Client: The target is phage protein GP46: MDPLLDPITGDYAGPSTDTLANAVYLRLMTPLGGWWADPTLGSRLHELSRSKDSNRIDLLACQYAEQALQPLLQDGRASRVQVSSQRQGPGRLLLNIEVAETGGHIRHFQHQVRIA

The starting binder is: DSYLTPEEKLILAYVNDAALAVQLRLKIRAEENGEPSEESYQAARDANRAEYEKLMAKFKAYVKANHQ

Modelled complex:
């Protein structure tokens, strides 16, 4: 169970950084449709910087993040994903991301989103 | 892709994530430093795609051997 034999770029991150943190970051930072190898990968979070409906932005951000992270469940890296949000001042939303790894360990990540 | 075992799906996911990580790093370097000429940036993206295609060919051969 050691799949990191090959990618030149995969080794530079090291096992201690773990690939789950990278996978979460990549899916949230990549605009949906922007990755040529898989246009279904990515998130709609970038759309929120143009939104005028501030009462709904918190909910949409959580929904968009959960949607972007669904592939982690499908490829077996996660058994559950939950996202909550909190305001961090004007135009800033902090996403608190909980990922239950398939092995049972619970991981937490944070991701800042520019809104409105 | 439903024909892939769980292990094969995970390997595929890692191959795809590696290529995307390289692309993201290239974009960040370009935005922060402004340093690669457009030609150098394009060459680096083409190299990343070529490497991805090599890894995908190896993955496909592995899957075929694994399913005999």
């Amino acid at each position: 169970m050691d799949p990191l034999l090959d990618p030149i770029t995969g080794d530079y991150a090291g096992p201690s950084t773990d690939t789950l943190a990278n996978a979460v970051y990549l899916r949230l930072m990549t605009p949906l449709g922007g990755w040529w190898a898989d246009p279904t990968l990515g998130s709609r979070l970038h759309e929120l910087s143009r939104s005028k409906d501030s009462n709904r932005i918190d909910l949409l951000a959580c929904q968009y993040a959960e949607q972007a992270l669904q592939p982690l469940l499908q490829d077996g890296r996660a058994s559950r994903v939950q996202v909550s949000s909190q305001r961090q001042g004007p135009g800033r939303l902090l996403l608190n991301i909980e990922v239950a790894e398939t092995g049972g360990h619970i991981r937490h990540f944070q991701h800042q989103v520019r809104i409105a | 892709d439903s024909y892939l075992t769980p292990e094969e799906k995970l390997i595929l996911a890692y191959v795809n994530d590696a290529a995307l990580a390289v692309q993201l790093r290239l974009k960040i370097r370009a935005e922060e430093n402004g340093e690669p000429s457009e030609e150098s940036y394009q060459a680096a993206r083409d190299a990343n795609r070529a490497e991805y295609e090599k890894l995908m060919a190896k993955f496909k051969a592995y899957v075929k051997a694994n399913h005999q």

Consultant: Every structure here is predicted, and every verdict on binding is computed from those structures rather than measured.

Client: The first round is R49F, in the binder's second helix. What happens?

Consultant: R49 rests against target W36. The predicted effect is negative, so the starting design stays. No reliable binding pose emerges; perhaps a rigid ring fits beside W36 less easily than a flexible, polar chain.

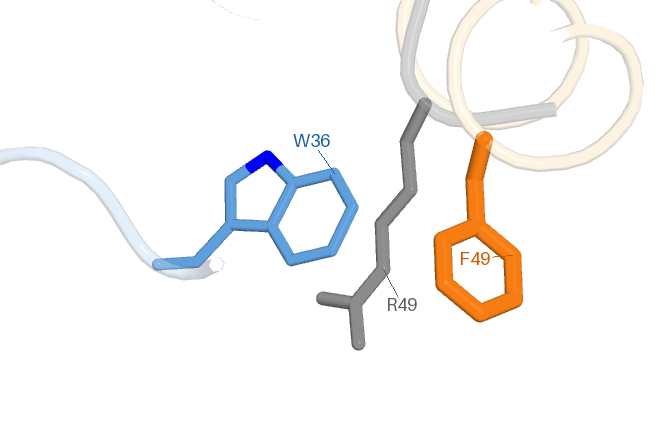
R49F beside target W36, with the old side chain in gray, the new in orange and the target in blue. Only one of the repeated predictions is pictured each time, with dashes for its possible hydrogen bonds; only those that persist from model to model count as bonds in the text.

Client: What about V15I, in the first helix?

Consultant: V15 has no lasting contact with the target. The replacement brings a predicted gain and becomes the current lead. I15 makes no lasting contact either, but the binder shifts and its N16 now packs against and hydrogen-bonds to target W35. The benefit is probably indirect.

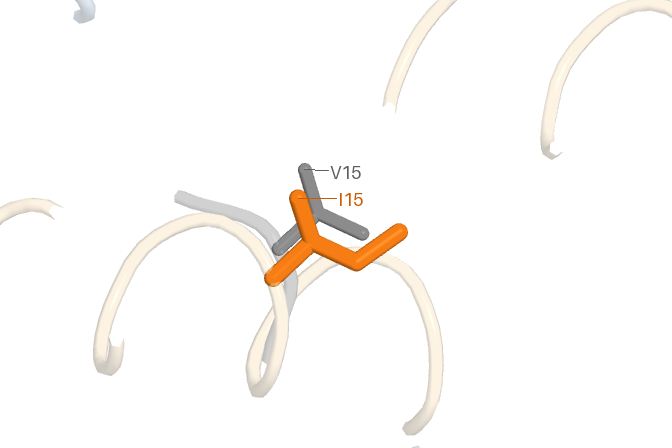
V15I, with no target residue near enough to draw.

Client: Next is E51L/M56F, in the second helix.

Consultant: Neither original residue steadily touches the target. The pair gives a large predicted loss and is dropped. L51 reaches target D11 and Y12, F56 finds no steady partner, and the binder moves, separating its N16 from W35. That movement may be the cost, but neither replacement can be singled out.

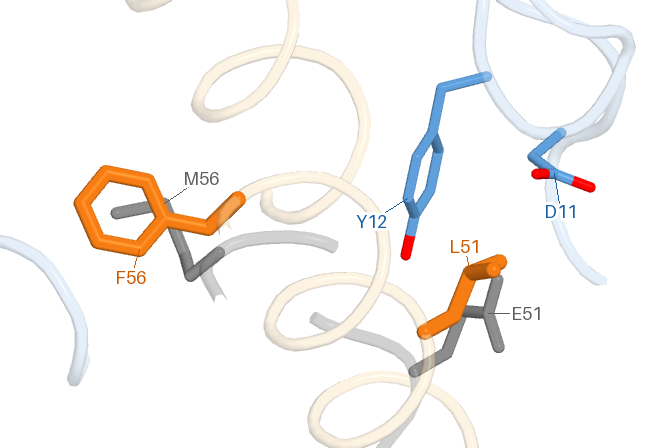
E51L/M56F with target D11 and Y12.

Client: How does Q23L fare?

Consultant: Q23, in the first helix, lies against target W35 and hydrogen-bonds to W36 and the backbone of G34. The predicted effect is strongly negative. Leucine keeps the packing but cannot form those bonds, and binder N16 loses its bond to W35 too. This target loop appears to need polar partners as well as hydrophobic cover.

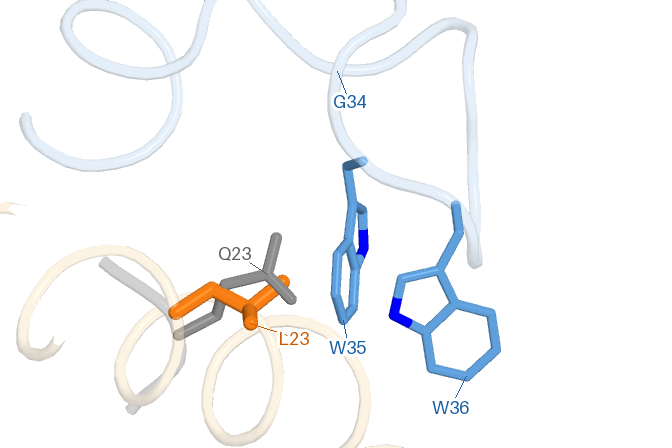
Q23L with target G34, W35 and W36.

Client: And N16H, where the first-helix asparagine packs on target W35 and hydrogen-bonds to it?

Consultant: That is a predicted loss. Histidine still touches W35, but the pose shifts and the bond disappears. Its ring probably cannot place a polar atom where the smaller amide does.

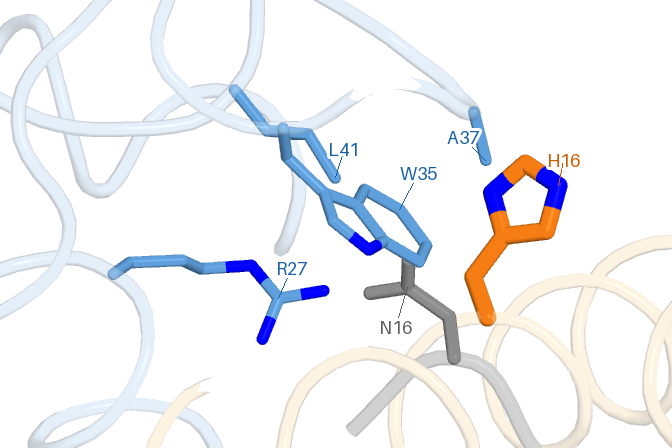
N16H with target R27, W35, A37 and L41.

Client: What does A13D/Y14D do?

Consultant: In the first helix, A13 sits against target D75 and Y14 against target R77. A large predicted loss follows. D13 forms a salt bridge with R77 but also lies close to the like-charged D75, while D14 bonds to target Y12. Binder N16 leaves W35, and Q23 loses its bond to G34. Repulsion may be displacing the helix, though this round alone cannot separate the replacements.

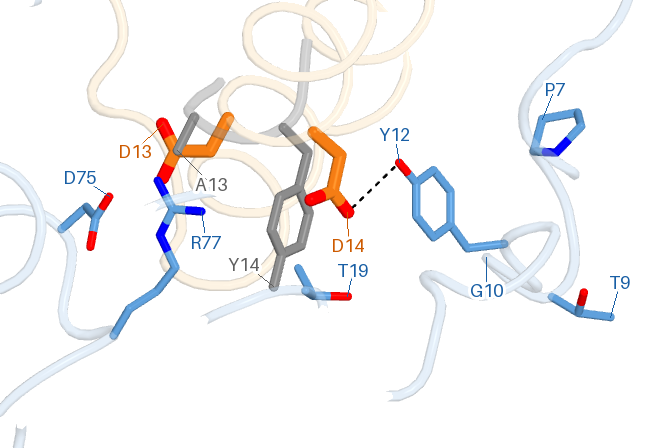
A13D/Y14D with nearby target residues, including Y12, D75 and R77.

Client: Then A13Q/R49V, where the old residues touch target D75 and W36 respectively?

Consultant: The predicted effect is sharply negative, and no dependable pose remains to explain it. Short, branched valine may cover W36 poorly, but the glutamine could also be responsible.

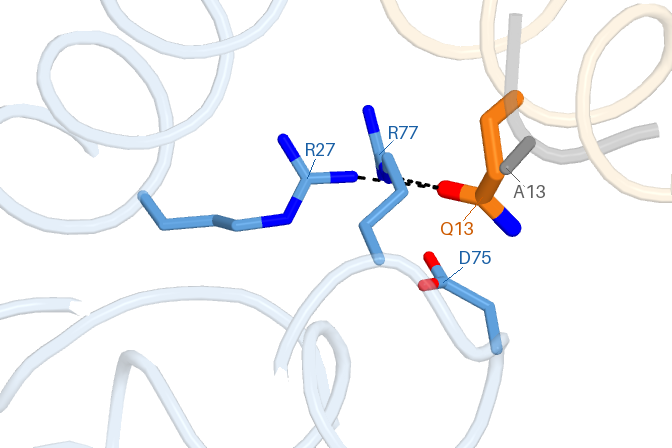
A13Q with target R27, D75 and R77.

Client: What about Y14D alone, replacing the tyrosine that leans on target R77?

Consultant: Here the predicted effect is positive, and the current lead becomes V15I/Y14D. D14 only grazes target T19, and some packing elsewhere is lost, so the contacts do not explain the gain. The comparison does suggest that A13D, alone or in combination, causes the earlier pair's loss.

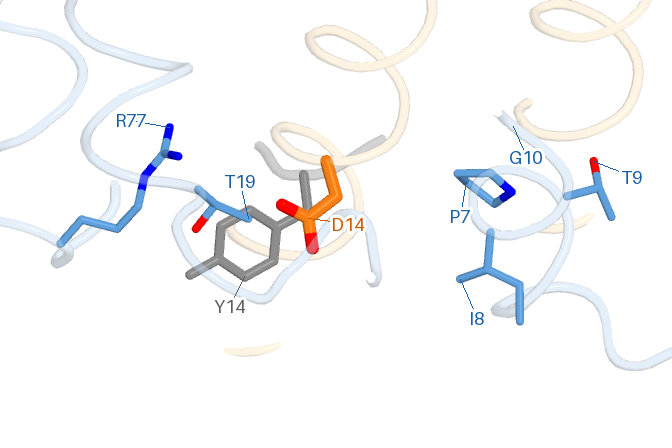
Y14D with nearby target residues, including P7, T19 and R77.

Client: The next round is R45K/N48S.

Consultant: Both positions are in the second helix, with no steady hold on the target. Together they yield a predicted gain and join the current lead. S48 packs on target W35 and hydrogen-bonds to W36, which loses its bond with binder Q23; K45 only brushes W36. As the pose shifts, binder I15 meets target P7, N16 regains its packing on W35, and L24 returns to target L26. A small hydroxyl side chain plausibly lets the helix settle against the tryptophans, although the credit belongs to the pair.

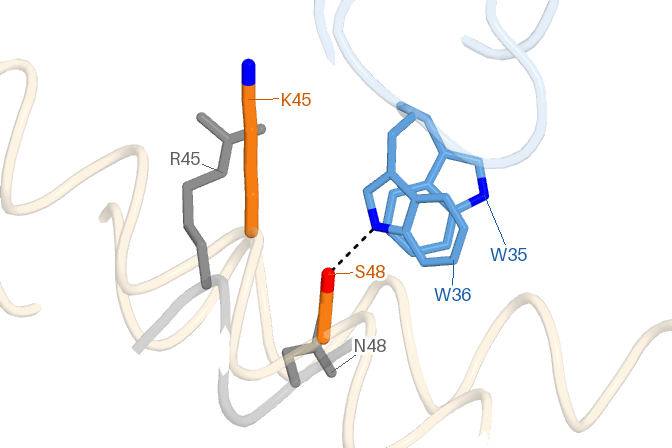
R45K/N48S with target W35 and W36, the old binder laid onto the new pose.

Client: How about A21E?

Consultant: A21, in the first helix, packs against target L26. The result is a predicted loss. Glutamate keeps that contact and hydrogen-bonds to target N22, but the binder shifts and its F59 leaves target I8. A charge beside hydrophobic L26 may be awkward, though that is a tentative reading.

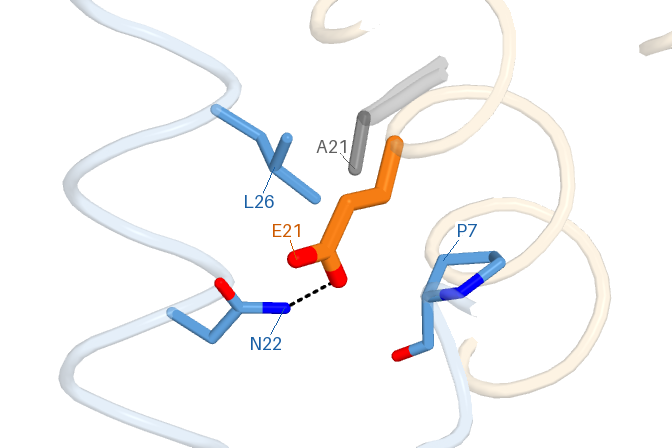
A21E with target P7, N22 and L26.

Client: And A13L, now that the alanine only skims target R77?

Consultant: The predicted effect is neutral, so the current lead stands. Leucine packs against target D75 and R77, while binder S48 loses its packing on W35. The position seems to have room for an uncharged side chain of this size without rewarding it.

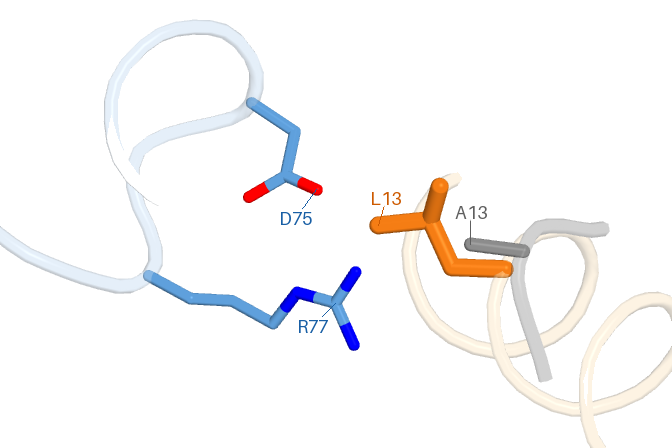
A13L with target D75 and R77.

Client: What comes of L20Y?

Consultant: L20, in the first helix, nestles among target L26, W35 and L41. The predicted loss is large, and the binder has no trustworthy pose. This hydrophobic hollow probably suits leucine's shape and cannot accept a longer ring tipped with a hydroxyl.

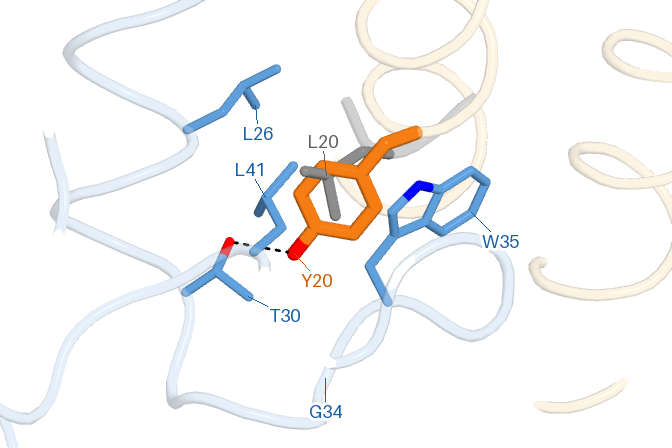
L20Y with target L26, T30, G34, W35 and L41.

Client: R49Q replaces the arginine lying on target W36. Does that matter?

Consultant: There is essentially no predicted change, and it is not carried forward. Glutamine still packs on W36, joined by binder K45, while contacts with target P7 and I8 slip. The positive charge thus seems dispensable; a flexible, polar chain may be enough.

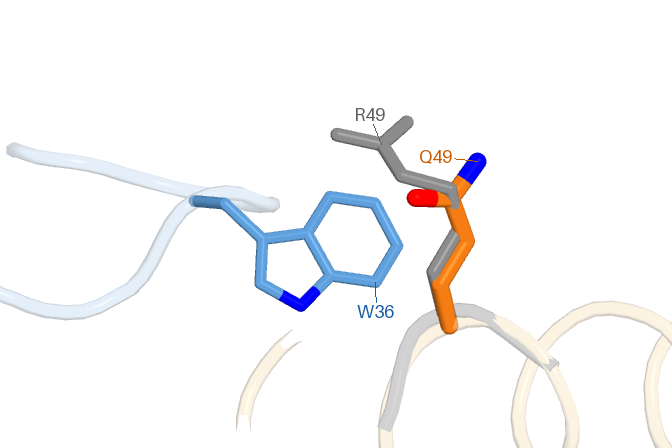
R49Q with target W36.

Client: What about A21F/Q23T?

Consultant: A21 touches target L26, while Q23 packs on W35 and bonds to the G34 backbone. The predicted effect is heavily negative. Both new residues keep the packing, but the G34 bond is gone, and binder L24 and F59 lose touch with target L26 and I8. Threonine may be too short to reach G34, or phenylalanine may crowd L26; their shares are unknown.

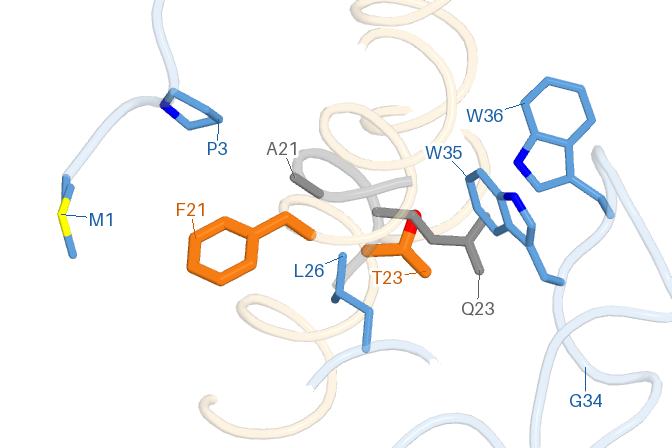
A21F/Q23T with nearby target residues, including L26, G34, W35 and W36.

Client: And A13L/A21E, replacing the alanines near target R77 and L26?

Consultant: Neither a gain nor a loss is predicted, and the current lead stays. Each new side chain makes the contacts it makes alone, and binder D14 adds a hydrogen bond to target Y12. That might offset the glutamate's cost, which evidently depends on context.

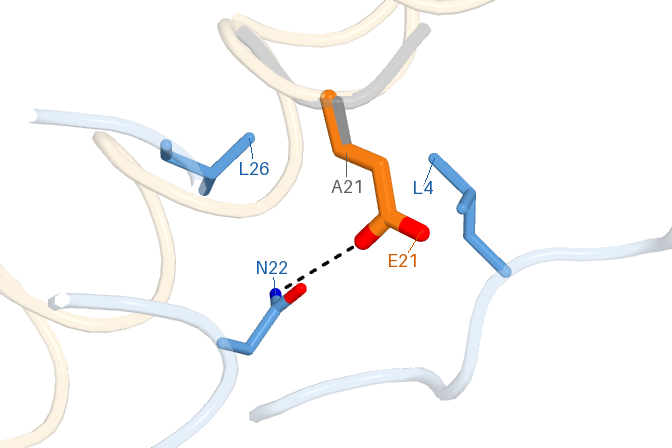
A21E with target L4, N22 and L26.

Client: What does R25Q do?

Consultant: R25, in the first helix, makes only glancing contact with target D2 and L4. Predicted binding is about unchanged, so the arginine stays. Glutamine has no steady partner; binder K45 gains packing on W36 while contacts with target P7 and I8 fade. The arginine probably contributes little.

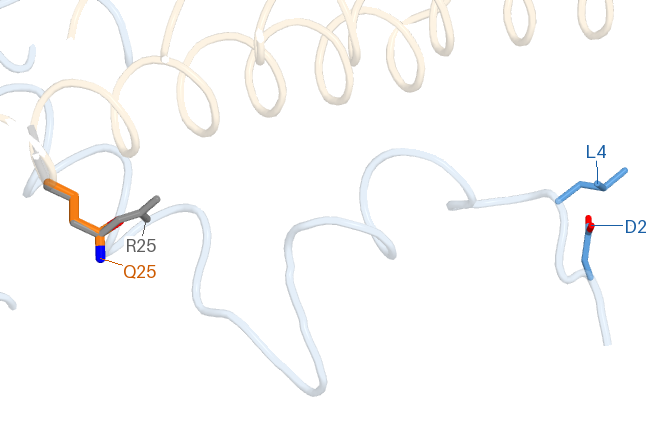
R25Q with target D2 and L4.

Client: How does D14R/Q23Y turn out?

Consultant: D14 now rests on target P7, and Q23 holds G34 and W35. This gives a large predicted loss. R14 touches target L5 and P7, and Y23 covers both tryptophans, but the G34 bond vanishes, binder N16 leaves W35 and L24 leaves target Y25. Losing that bond fits the other replacements of Q23, though the arginine may share the blame.

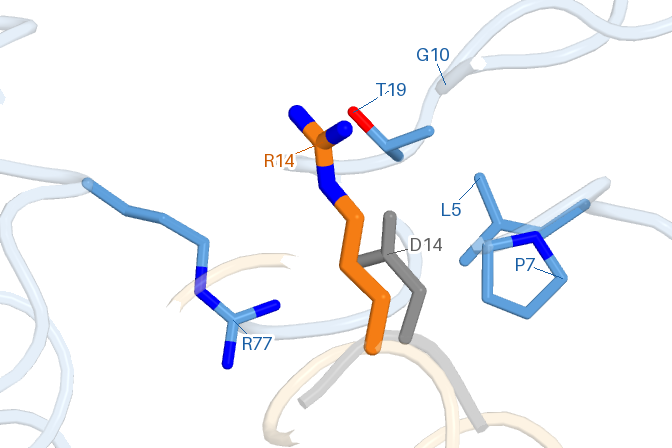
D14R with target L5, P7, G10, T19 and R77.

Client: Which design is best overall?

Consultant: It is Y14D/V15I/R45K/N48S, with a confidently modelled interface and a large predicted gain over the start: DSYLTPEEKLILADINDAALAVQLRLKIRAEENGEPSEESYQAAKDASRAEYEKLMAKFKAYVKANHQ

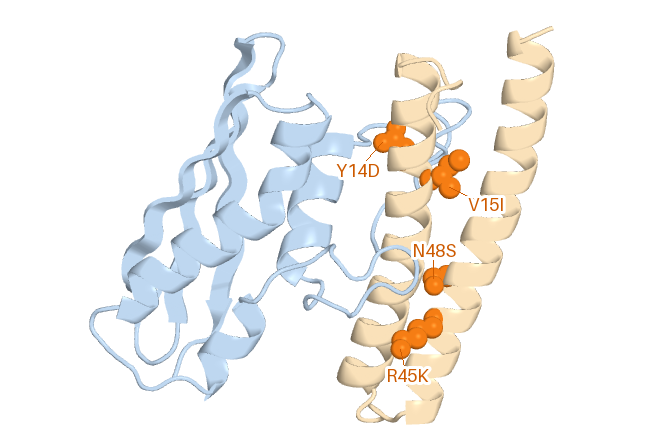
The final complex, with the target in pale blue, the binder in pale orange and the changed side chains as orange spheres.

Client: So what does this target want from a binder?

Consultant: The predictions favor hydrophobic packing edged with well-placed hydrogen bonds. Binder L20 fits among target L26, W35 and L41, flanked by small alanines at 19 and 21 and by L24 on target Y25, L26 and M29. The target's tryptophan loop takes polar partners: the amides of binder N16 and Q23 bond to W35 and the G34 backbone, and S48 bonds to W36. Binder Y52 and a flexible arginine or glutamine at 49 cover W36.

Binder D17 forms salt bridges with target R27 and R77, while I11, D14, I15 and F59 meet target P7 and I8, though the roles of D17, I11 and F59 are not tested directly.

The predictions disfavor aromatic rings at binder positions 20 and 49, an acid at 13 beside target D75, and replacements that remove the hydrogen bonds of N16 or Q23. Extra contacts at the edge are no reliable benefit, particularly when they come at the expense of the hold on the tryptophan loop.